# Side-chain swaps in a nanobody against a Flavobacteriaceae carrier domain

A methionine projected from a helix in the middle of the binding site, where the framework and CDR3 loop of the starting nanobody came together on the target, a carrier domain-containing protein from Flavobacteriaceae. All structures and outcomes reported here were predicted by a structural model and, though plausible, remain unverified by experiment.

Target sequence: MQTETDTKTKVKNYIIESTFDDVEKIKDDTLIFEEGILDSMGLLFLIEFLQEEFNLTTSDEELVVENFQSINNIIAFIESKM

Starting nanobody: QVQLVESGGGMVQPGGSLRLSCAASGFTFSIYTMSWVRRAPGKGPEWVSTIRSGDGSTSYADSVKGRFTISRDNAKNTLYLQMNSLKPEDTALYYCTAMGNPELVKYVVDLVYWGQGTQVTVSS

Backbone model:
């Protein structure tokens, strides 16, 4: 069974590996786009990773940029789809 | 309607060169950051290169540095990728992309616009 901690670990590790920024800047509530951690292309690749890793089925209307602005938002989105 | 139309792909031997073009329409080309992304057979998308609006700064994936050069001609609404010293591992469908403004975009589908791609095949 996948736990909330396991989900958070996978998401955080992906973001850390996808950015050139300082790892210590990345907290659970850090605003990923506003702080420049990822750009629009980085978000697109993140979403592809999430869909494959967590086997998510999503519609275009569900993919709202605001749902991916922080690790906390991303985890909440993933859990709403599980 | 936003349109991105790639051209210039083809078949080439290792060590050869190709120049890809991307004709853009339906938006103000000069203020958009542009990128090339490629998809090799059986693999997911791989970022290749970006050229930013404004200062025109460029960046490249390590796998293509020193061999590929991205450029743009804002007067012609055209993005280019000069590809030299081509290797078999460069074989892929190459997409032109335009990055939308995150401050104005609500939906993920509007973050990045994609062309249809142009095939590059490097084979001995």
């Amino acid at each position: 069974m996948q736990t909330e901690t396991d989900t958070k670990t996978k998401v955080k590790n992906y973001i850390i590996e996808s950015t050139f920024d300082d790892v210590e800047k990345i907290k659970d509530d850090t605003l990923i786009f506003e702080e420049g951690i990822l750009d629009s292309m980085g978000l697109l690749f993140l979403i592809e990773f999430l869909q494959e890793e967590f086997n998510l089925t999503t519609s275009d209307e569900e993919l709202v940029v605001e749902n991916f602005q922080s690790i906390n938002n991303i985890i909440a989105f993933i859990e709403s789809k599980m | 309607q936003v349109q991105l139309v790639e051209s210039g792909g083809g078949m080439v031997q290792p060590g050869g060169s190709l120049r890809l073009s991307c004709a853009a329409s339906g938006f103000t080309f000069s203020i958009y950051t542009m990128s090339w992304v490629r998809r090799a057979p059986g693999k997911g998308p791989e970022w290749v290169s970006t050229i930013r609006s404004g200062d025109g700064s460029t960046s490249y994936a390590d796998s293509v540095k020193g061999r590929f050069t991205i450029s743009r001609d804002n007067a012609k609404n055209t993005l280019y990728l000069q590809m030299n010293s081509l290797k078999p591992e460069d074989t892929a469908l190459y997409y032109c992309t335009a990055m939308g403004n995150p401050e104005l975009v609500k939906y993920v589908v509007d973050l990045v616009y994609w062309g249809q791609g142009t095939q590059v095949t490097v084979s001995s």

Residues were numbered sequentially along each chain, without an antibody numbering scheme. At the start, binder V37, T97, M99 and V112 surrounded that methionine, target M41, while binder K106 and V108 formed backbone hydrogen bonds with target V65 and L63, respectively. Each mutant was made from, and compared with, the best design so far, called the parent sequence.

## 1. E103L + K106M

E103L + K106M, both in CDR3, was expected to enhance affinity and became the parent sequence. Binder E103 had no steady partner, whereas L103 lay against target F33 and E34. Binder M106 kept the backbone bond to target V65 but lost lysine's contact with V64, and some framework contacts with target M41 and F45 also lapsed. Leucine plausibly suited an aromatic and an acidic neighbour better than glutamate did, although neither swap was tested alone.

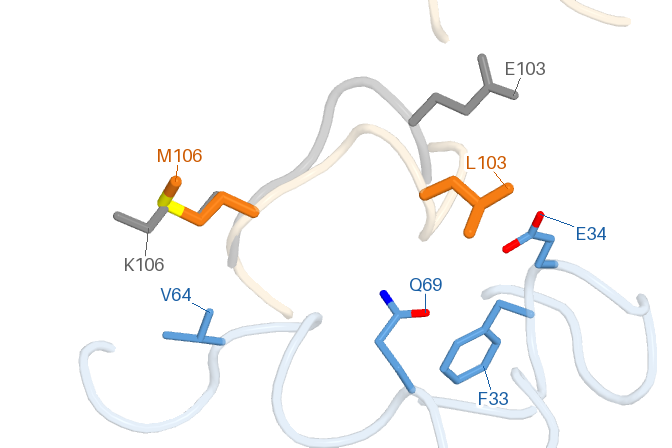
E103L and K106M beside target F33, E34 and V64, with old side chains gray, new ones orange and target residues blue. Each close-up shows one of several predicted models, with close polar atoms joined by dashes; the text follows the consensus of the predictions, so the two can differ.

## 2. P102M + V108M

With P102M + V108M, predicted affinity was much lower. In the parent sequence, binder P102 rested on target F33, and binder V108 fitted against target I47 and L63. The mutant could not be placed reliably, so its contacts were unknown. Two long, flexible methionines may have unsettled a loop shaped by a rigid proline and a compact valine.

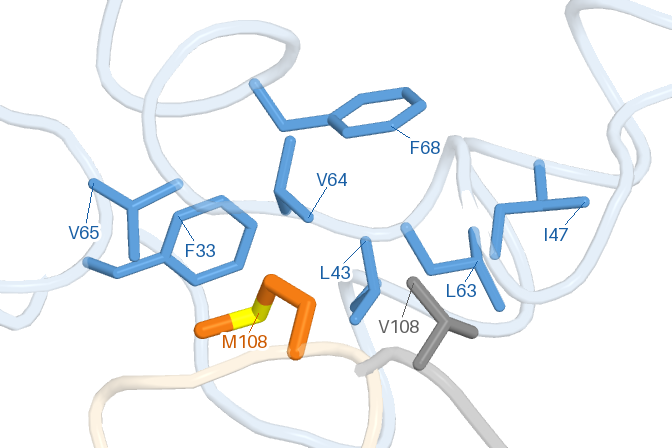
V108M among target L43, I47, L63 and V65.

## 3. M106W + L111S

The M106W + L111S mutant was a far poorer predicted binder. Binder M106 had held target V65 through its backbone, while binder L111 had covered target S40, L43 and L44. No dependable complex emerged. Serine may have removed useful nonpolar surface, or the bulky tryptophan may have disturbed the backbone pairing.

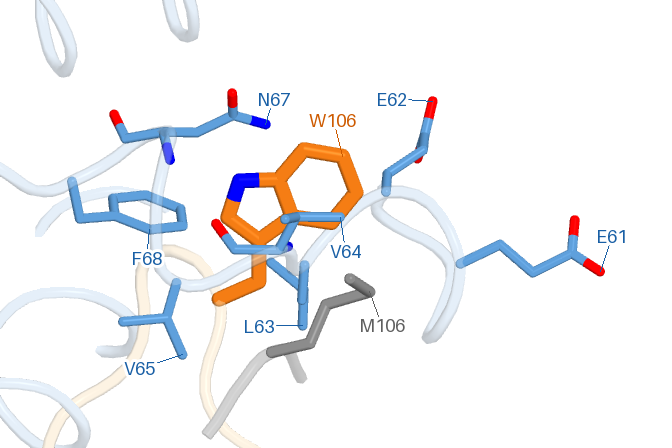
M106W laid onto the parent pose, near target L63, V64 and V65.

## 4. M99G + L103R

Predicted binding was greatly reduced by M99G + L103R. Binder M99 had touched target S40 and M41, and binder L103 had met target F33 and E34; the mutant's position was uncertain. Glycine could have loosened the base of CDR3. Arginine might in principle pair with target E34, but it also brought a charge next to the F33 ring.

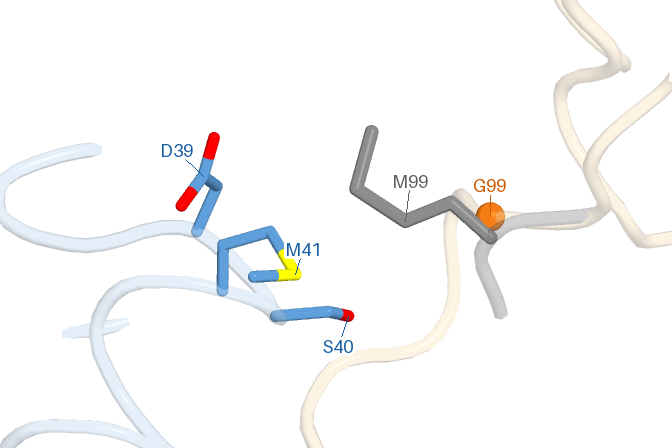
M99G superposed on the parent pose, with target D39, S40 and M41.

## 5. M99V + V112T

M99V + V112T was expected to reduce affinity sharply. Binder M99 and V112 had both adjoined target M41, with the valine also reaching target L44. The model found no convincing arrangement for the mutant. Threonine is shaped like valine but carries a hydroxyl, which may have been unwelcome on this greasy patch, especially with position 99 shortened as well.

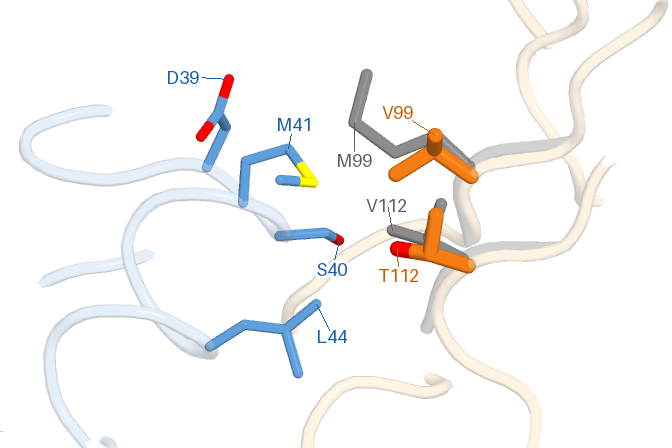
M99V and V112T overlaid on the parent pose, beside target S40, M41 and L44.

## 6. P102V + L103V

P102V + L103V gave a much poorer predicted binder. Binder P102 and L103 had shared the ring of target F33, and their replacements could not be located with confidence. Since both positions stayed nonpolar, shape or backbone preference probably mattered: valine lacks both proline's constraint and leucine's reach.

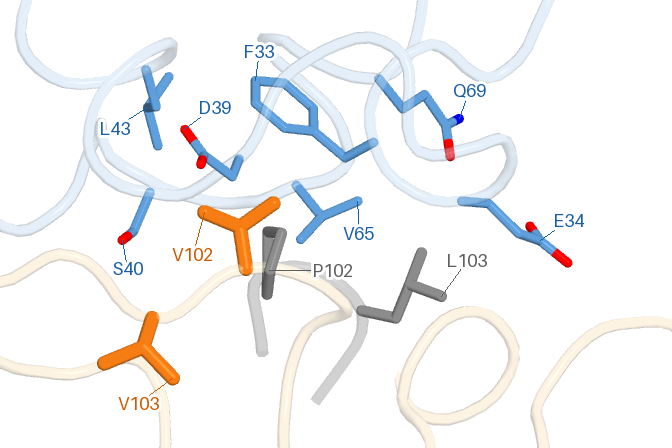
P102V and L103V near target F33 and E34.

## 7. P102M + Y107T

Predicted affinity was far lower for P102M + Y107T. The swaps replaced the binder proline on target F33 and the binder tyrosine on target V64, leaving no trustworthy binding mode. P102M had now appeared in two large losses, which suggested a role for the proline, though the smaller threonine could also have been responsible.

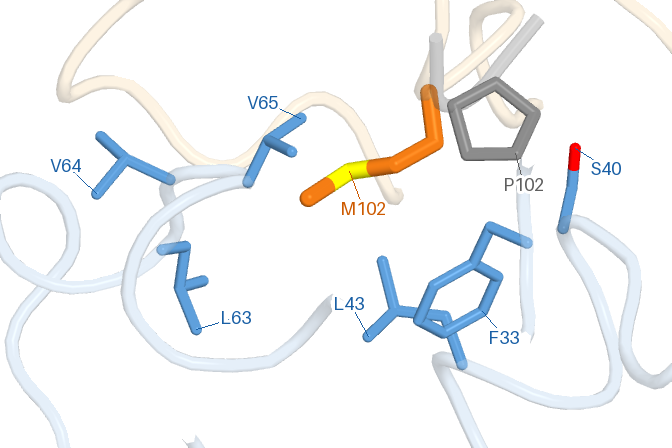
P102M with target F33, S40 and L43.

## 8. M99Q + V108Y

For M99Q + V108Y, predicted binding was strongly reduced. Binder M99 had lain against target S40 and M41, and binder V108 against target I47 and L63. The new contacts were unresolved. Tyrosine may have been too large to fit while preserving the backbone bond to target L63, and glutamine added polarity beside target M41.

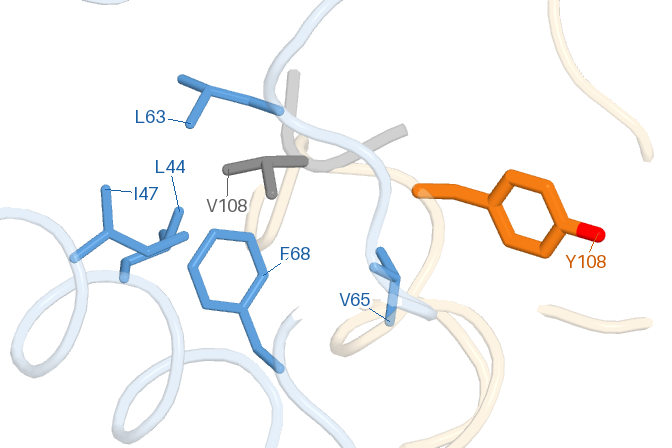
V108Y laid onto the parent pose, among target L44, I47, L63 and V65.

## 9. P102F + Y107N

P102F + Y107N was expected to reduce affinity greatly. The model could not settle on a complex, so nothing showed whether binder F102 could take over proline's contact with target F33. Any aromatic pairing may have been outweighed by a floppier loop, or by the polar binder N107 covering target V64 less well than tyrosine had.

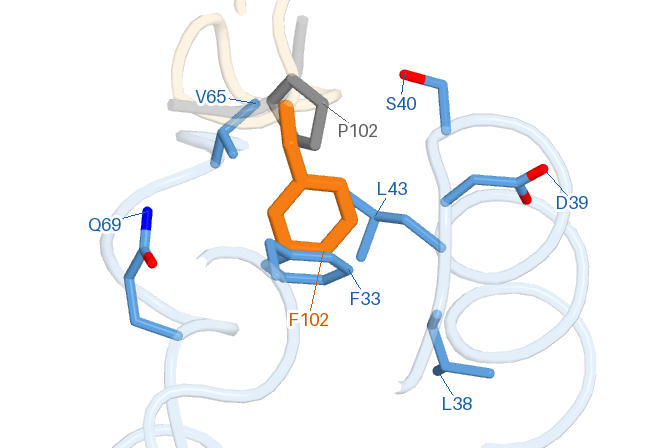
P102F superposed on the parent pose, near target F33, S40 and L43.

## 10. L103S + V109R

The L103S + V109R mutant was a poorer predicted binder. Binder S103 only grazed target F33 and E34, where leucine had sat closely. Binder V109 had leaned on target D60, but R109 merely brushed D60 and E61, forming no salt bridge despite its complementary charge. Binder P102 gained a contact with target S40, which apparently did not offset the looser fit at both swapped positions.

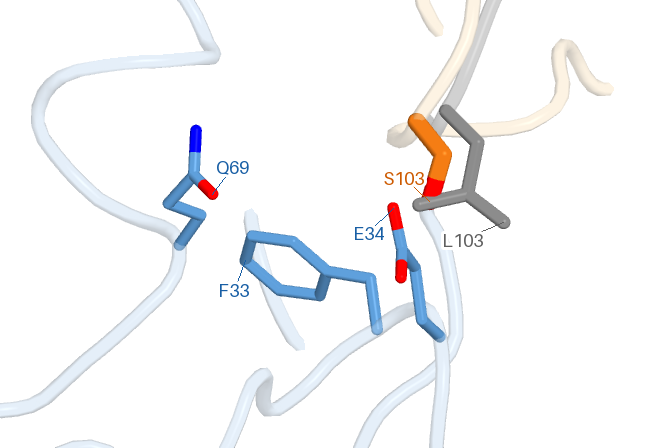
L103S beside target F33, E34 and Q69.

## 11. V108Y + V112L

With V108Y + V112L, predicted affinity was much lower. Binder V108 had nestled against target I47 and L63, and binder V112 against target M41 and L44. Enlarging both left the mutant without a reliable placement. Crowding by tyrosine was again a reasonable inference, but the effect of leucine could not be separated from it.

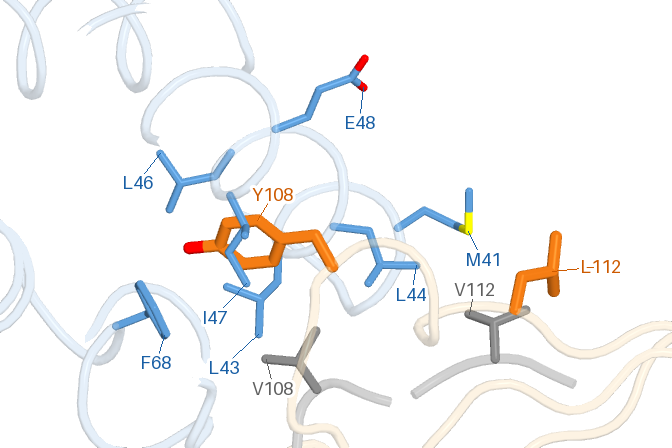
V108Y and V112L overlaid on the parent pose, with target M41, L43, L44 and I47.

## 12. M99S + V112F

Predicted binding was greatly improved by M99S + V112F, and both swaps were carried forward. Binder F112 spanned target S40, M41 and L44, where valine had reached only M41 and L44. Binder S99 gave up methionine's contact with target M41 and scarcely reached S40. Elsewhere, binder S35 met target M41 and binder P45 met target F45 and E48, while binder L111 left target L43 and L44.

The small serine may have made room for the ring, letting phenylalanine take over the surface that methionine had covered. This would fit the losses seen when position 99 changed with no ring to compensate, although neither swap was isolated.

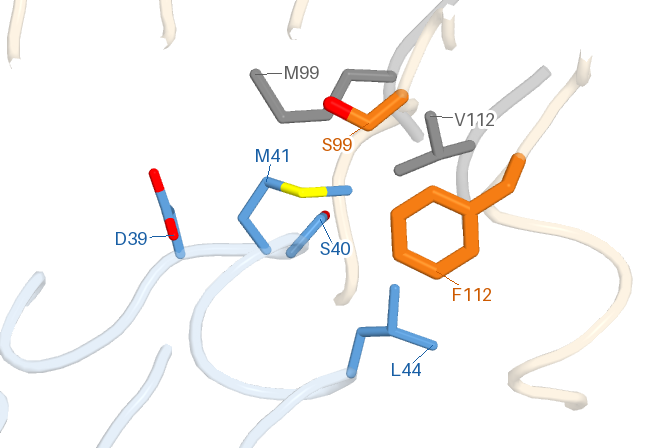
M99S and V112F against target S40, M41 and L44.

## 13. N101Q + V108Y

N101Q + V108Y made a far poorer predicted binder than the new parent sequence. Binder N101 had only skimmed target S40, whereas binder V108 had been tucked against target I47, L63 and V65. As with the earlier mutants carrying V108Y, no credible complex was obtained. That recurrence with different partner swaps pointed to a space too tight for tyrosine, without proving it.

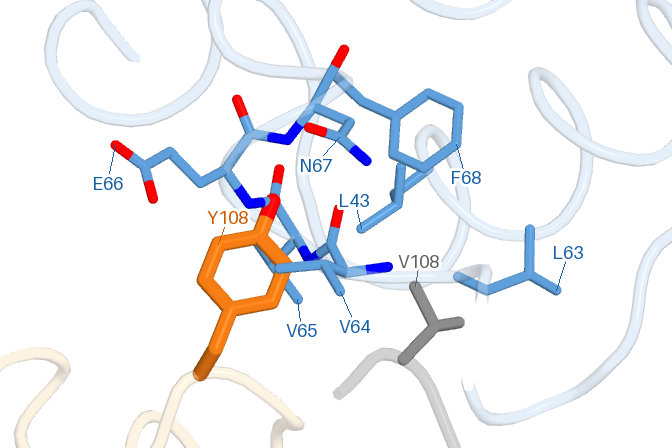
V108Y laid onto the parent pose, near target L43, L63, V65 and F68.

## 14. T33D + M106K

T33D + M106K was expected to enhance affinity and became the parent sequence. Binder position 33, in CDR1, had no steady target contact as either threonine or aspartate. Binder position 106 returned to its original lysine and kept the same backbone bond to target V65. These contacts did not explain the gain, though lysine's charge may have suited the acidic target.

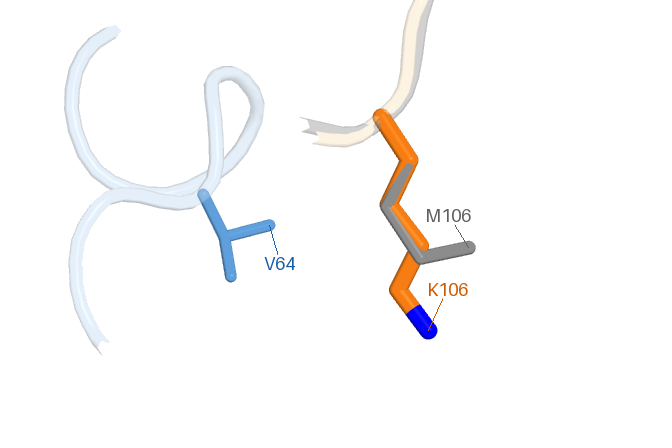
M106K next to target V64.

## 15. V108I + V109F

Predicted affinity was lower with V108I + V109F. Binder I108 retained valine's contacts with target I47, L63 and V65, including the backbone bond, and also reached target L43. Binder F109 lay on target D60 as valine had. No lost contact accounted for the result; mild crowding at 108 or a large nonpolar ring beside a carboxylate may have contributed.

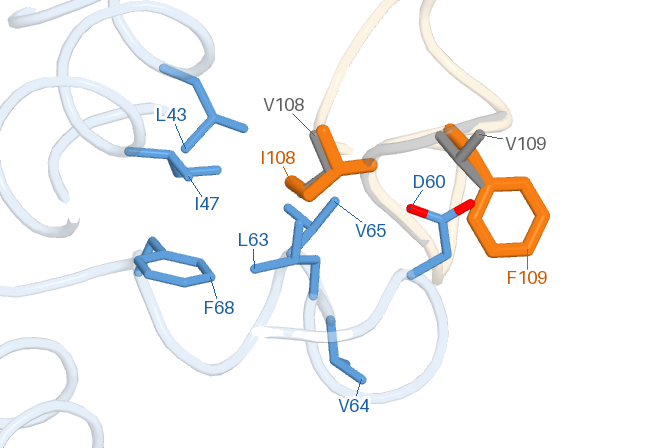
V108I and V109F with target L43, I47, D60 and L63.

## 16. Y107A + L111T

For Y107A + L111T, predicted binding was severely reduced. Binder Y107 had stretched across target E61 and V64, and binder L111 had rested on target S40. The mutant's orientation was undetermined. Both swaps shrank side chains, perhaps removing support on either side of binder V108.

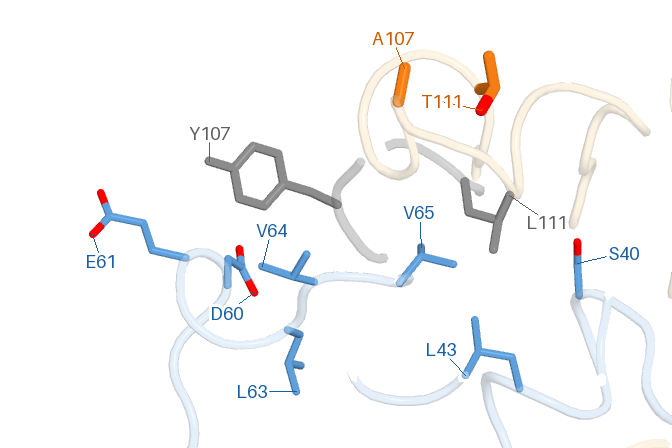
Y107A and L111T superposed on the parent pose, near target S40, E61 and V64.

## The resulting design

Mutant 14 was the best overall and a far better predicted binder than the start. It carried T33D + M99S + E103L + V112F, the swap at 106 having been reversed.

Final nanobody: QVQLVESGGGMVQPGGSLRLSCAASGFTFSIYDMSWVRRAPGKGPEWVSTIRSGDGSTSYADSVKGRFTISRDNAKNTLYLQMNSLKPEDTALYYCTASGNPLLVKYVVDLFYWGQGTQVTVSS

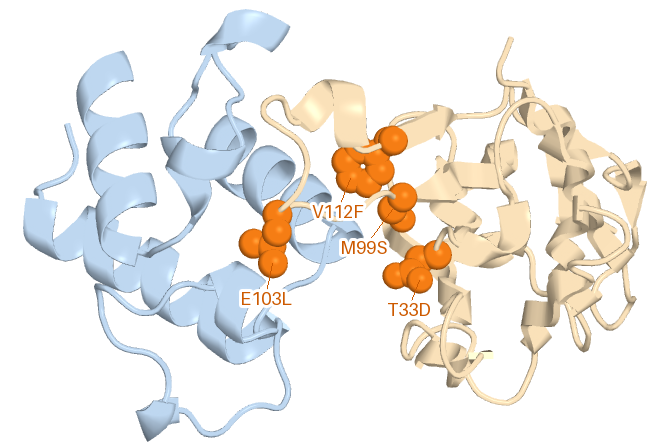
The final complex, with the target pale blue, the binder pale orange and the side chains from T33D, M99S, E103L and V112F as orange spheres.

## What the predictions favored

The predictions favored a largely nonpolar cover over target M41, L44 and F45, built from an aromatic binder F112, paired with a small S99, and framework V37, P45, W47 and W114. At its polar edge, binder R52 formed a salt bridge with target D39, and the backbone of binder G100 hydrogen-bonded to target S40.

Along CDR3, they favored a rigid P102 and a nonpolar L103 on target F33, and backbone bonds from binder 106 and 108 to target V65 and L63. A compact valine suited binder position 108, flanked by the broad Y107 and the aliphatic V109 and L111.

They argued against enlarging binder 108 or 109, replacing P102 or L103, shrinking Y107 or L111, and changing M99 without the ring at 112. Because every mutant combined two swaps, each of these preferences remained an inference.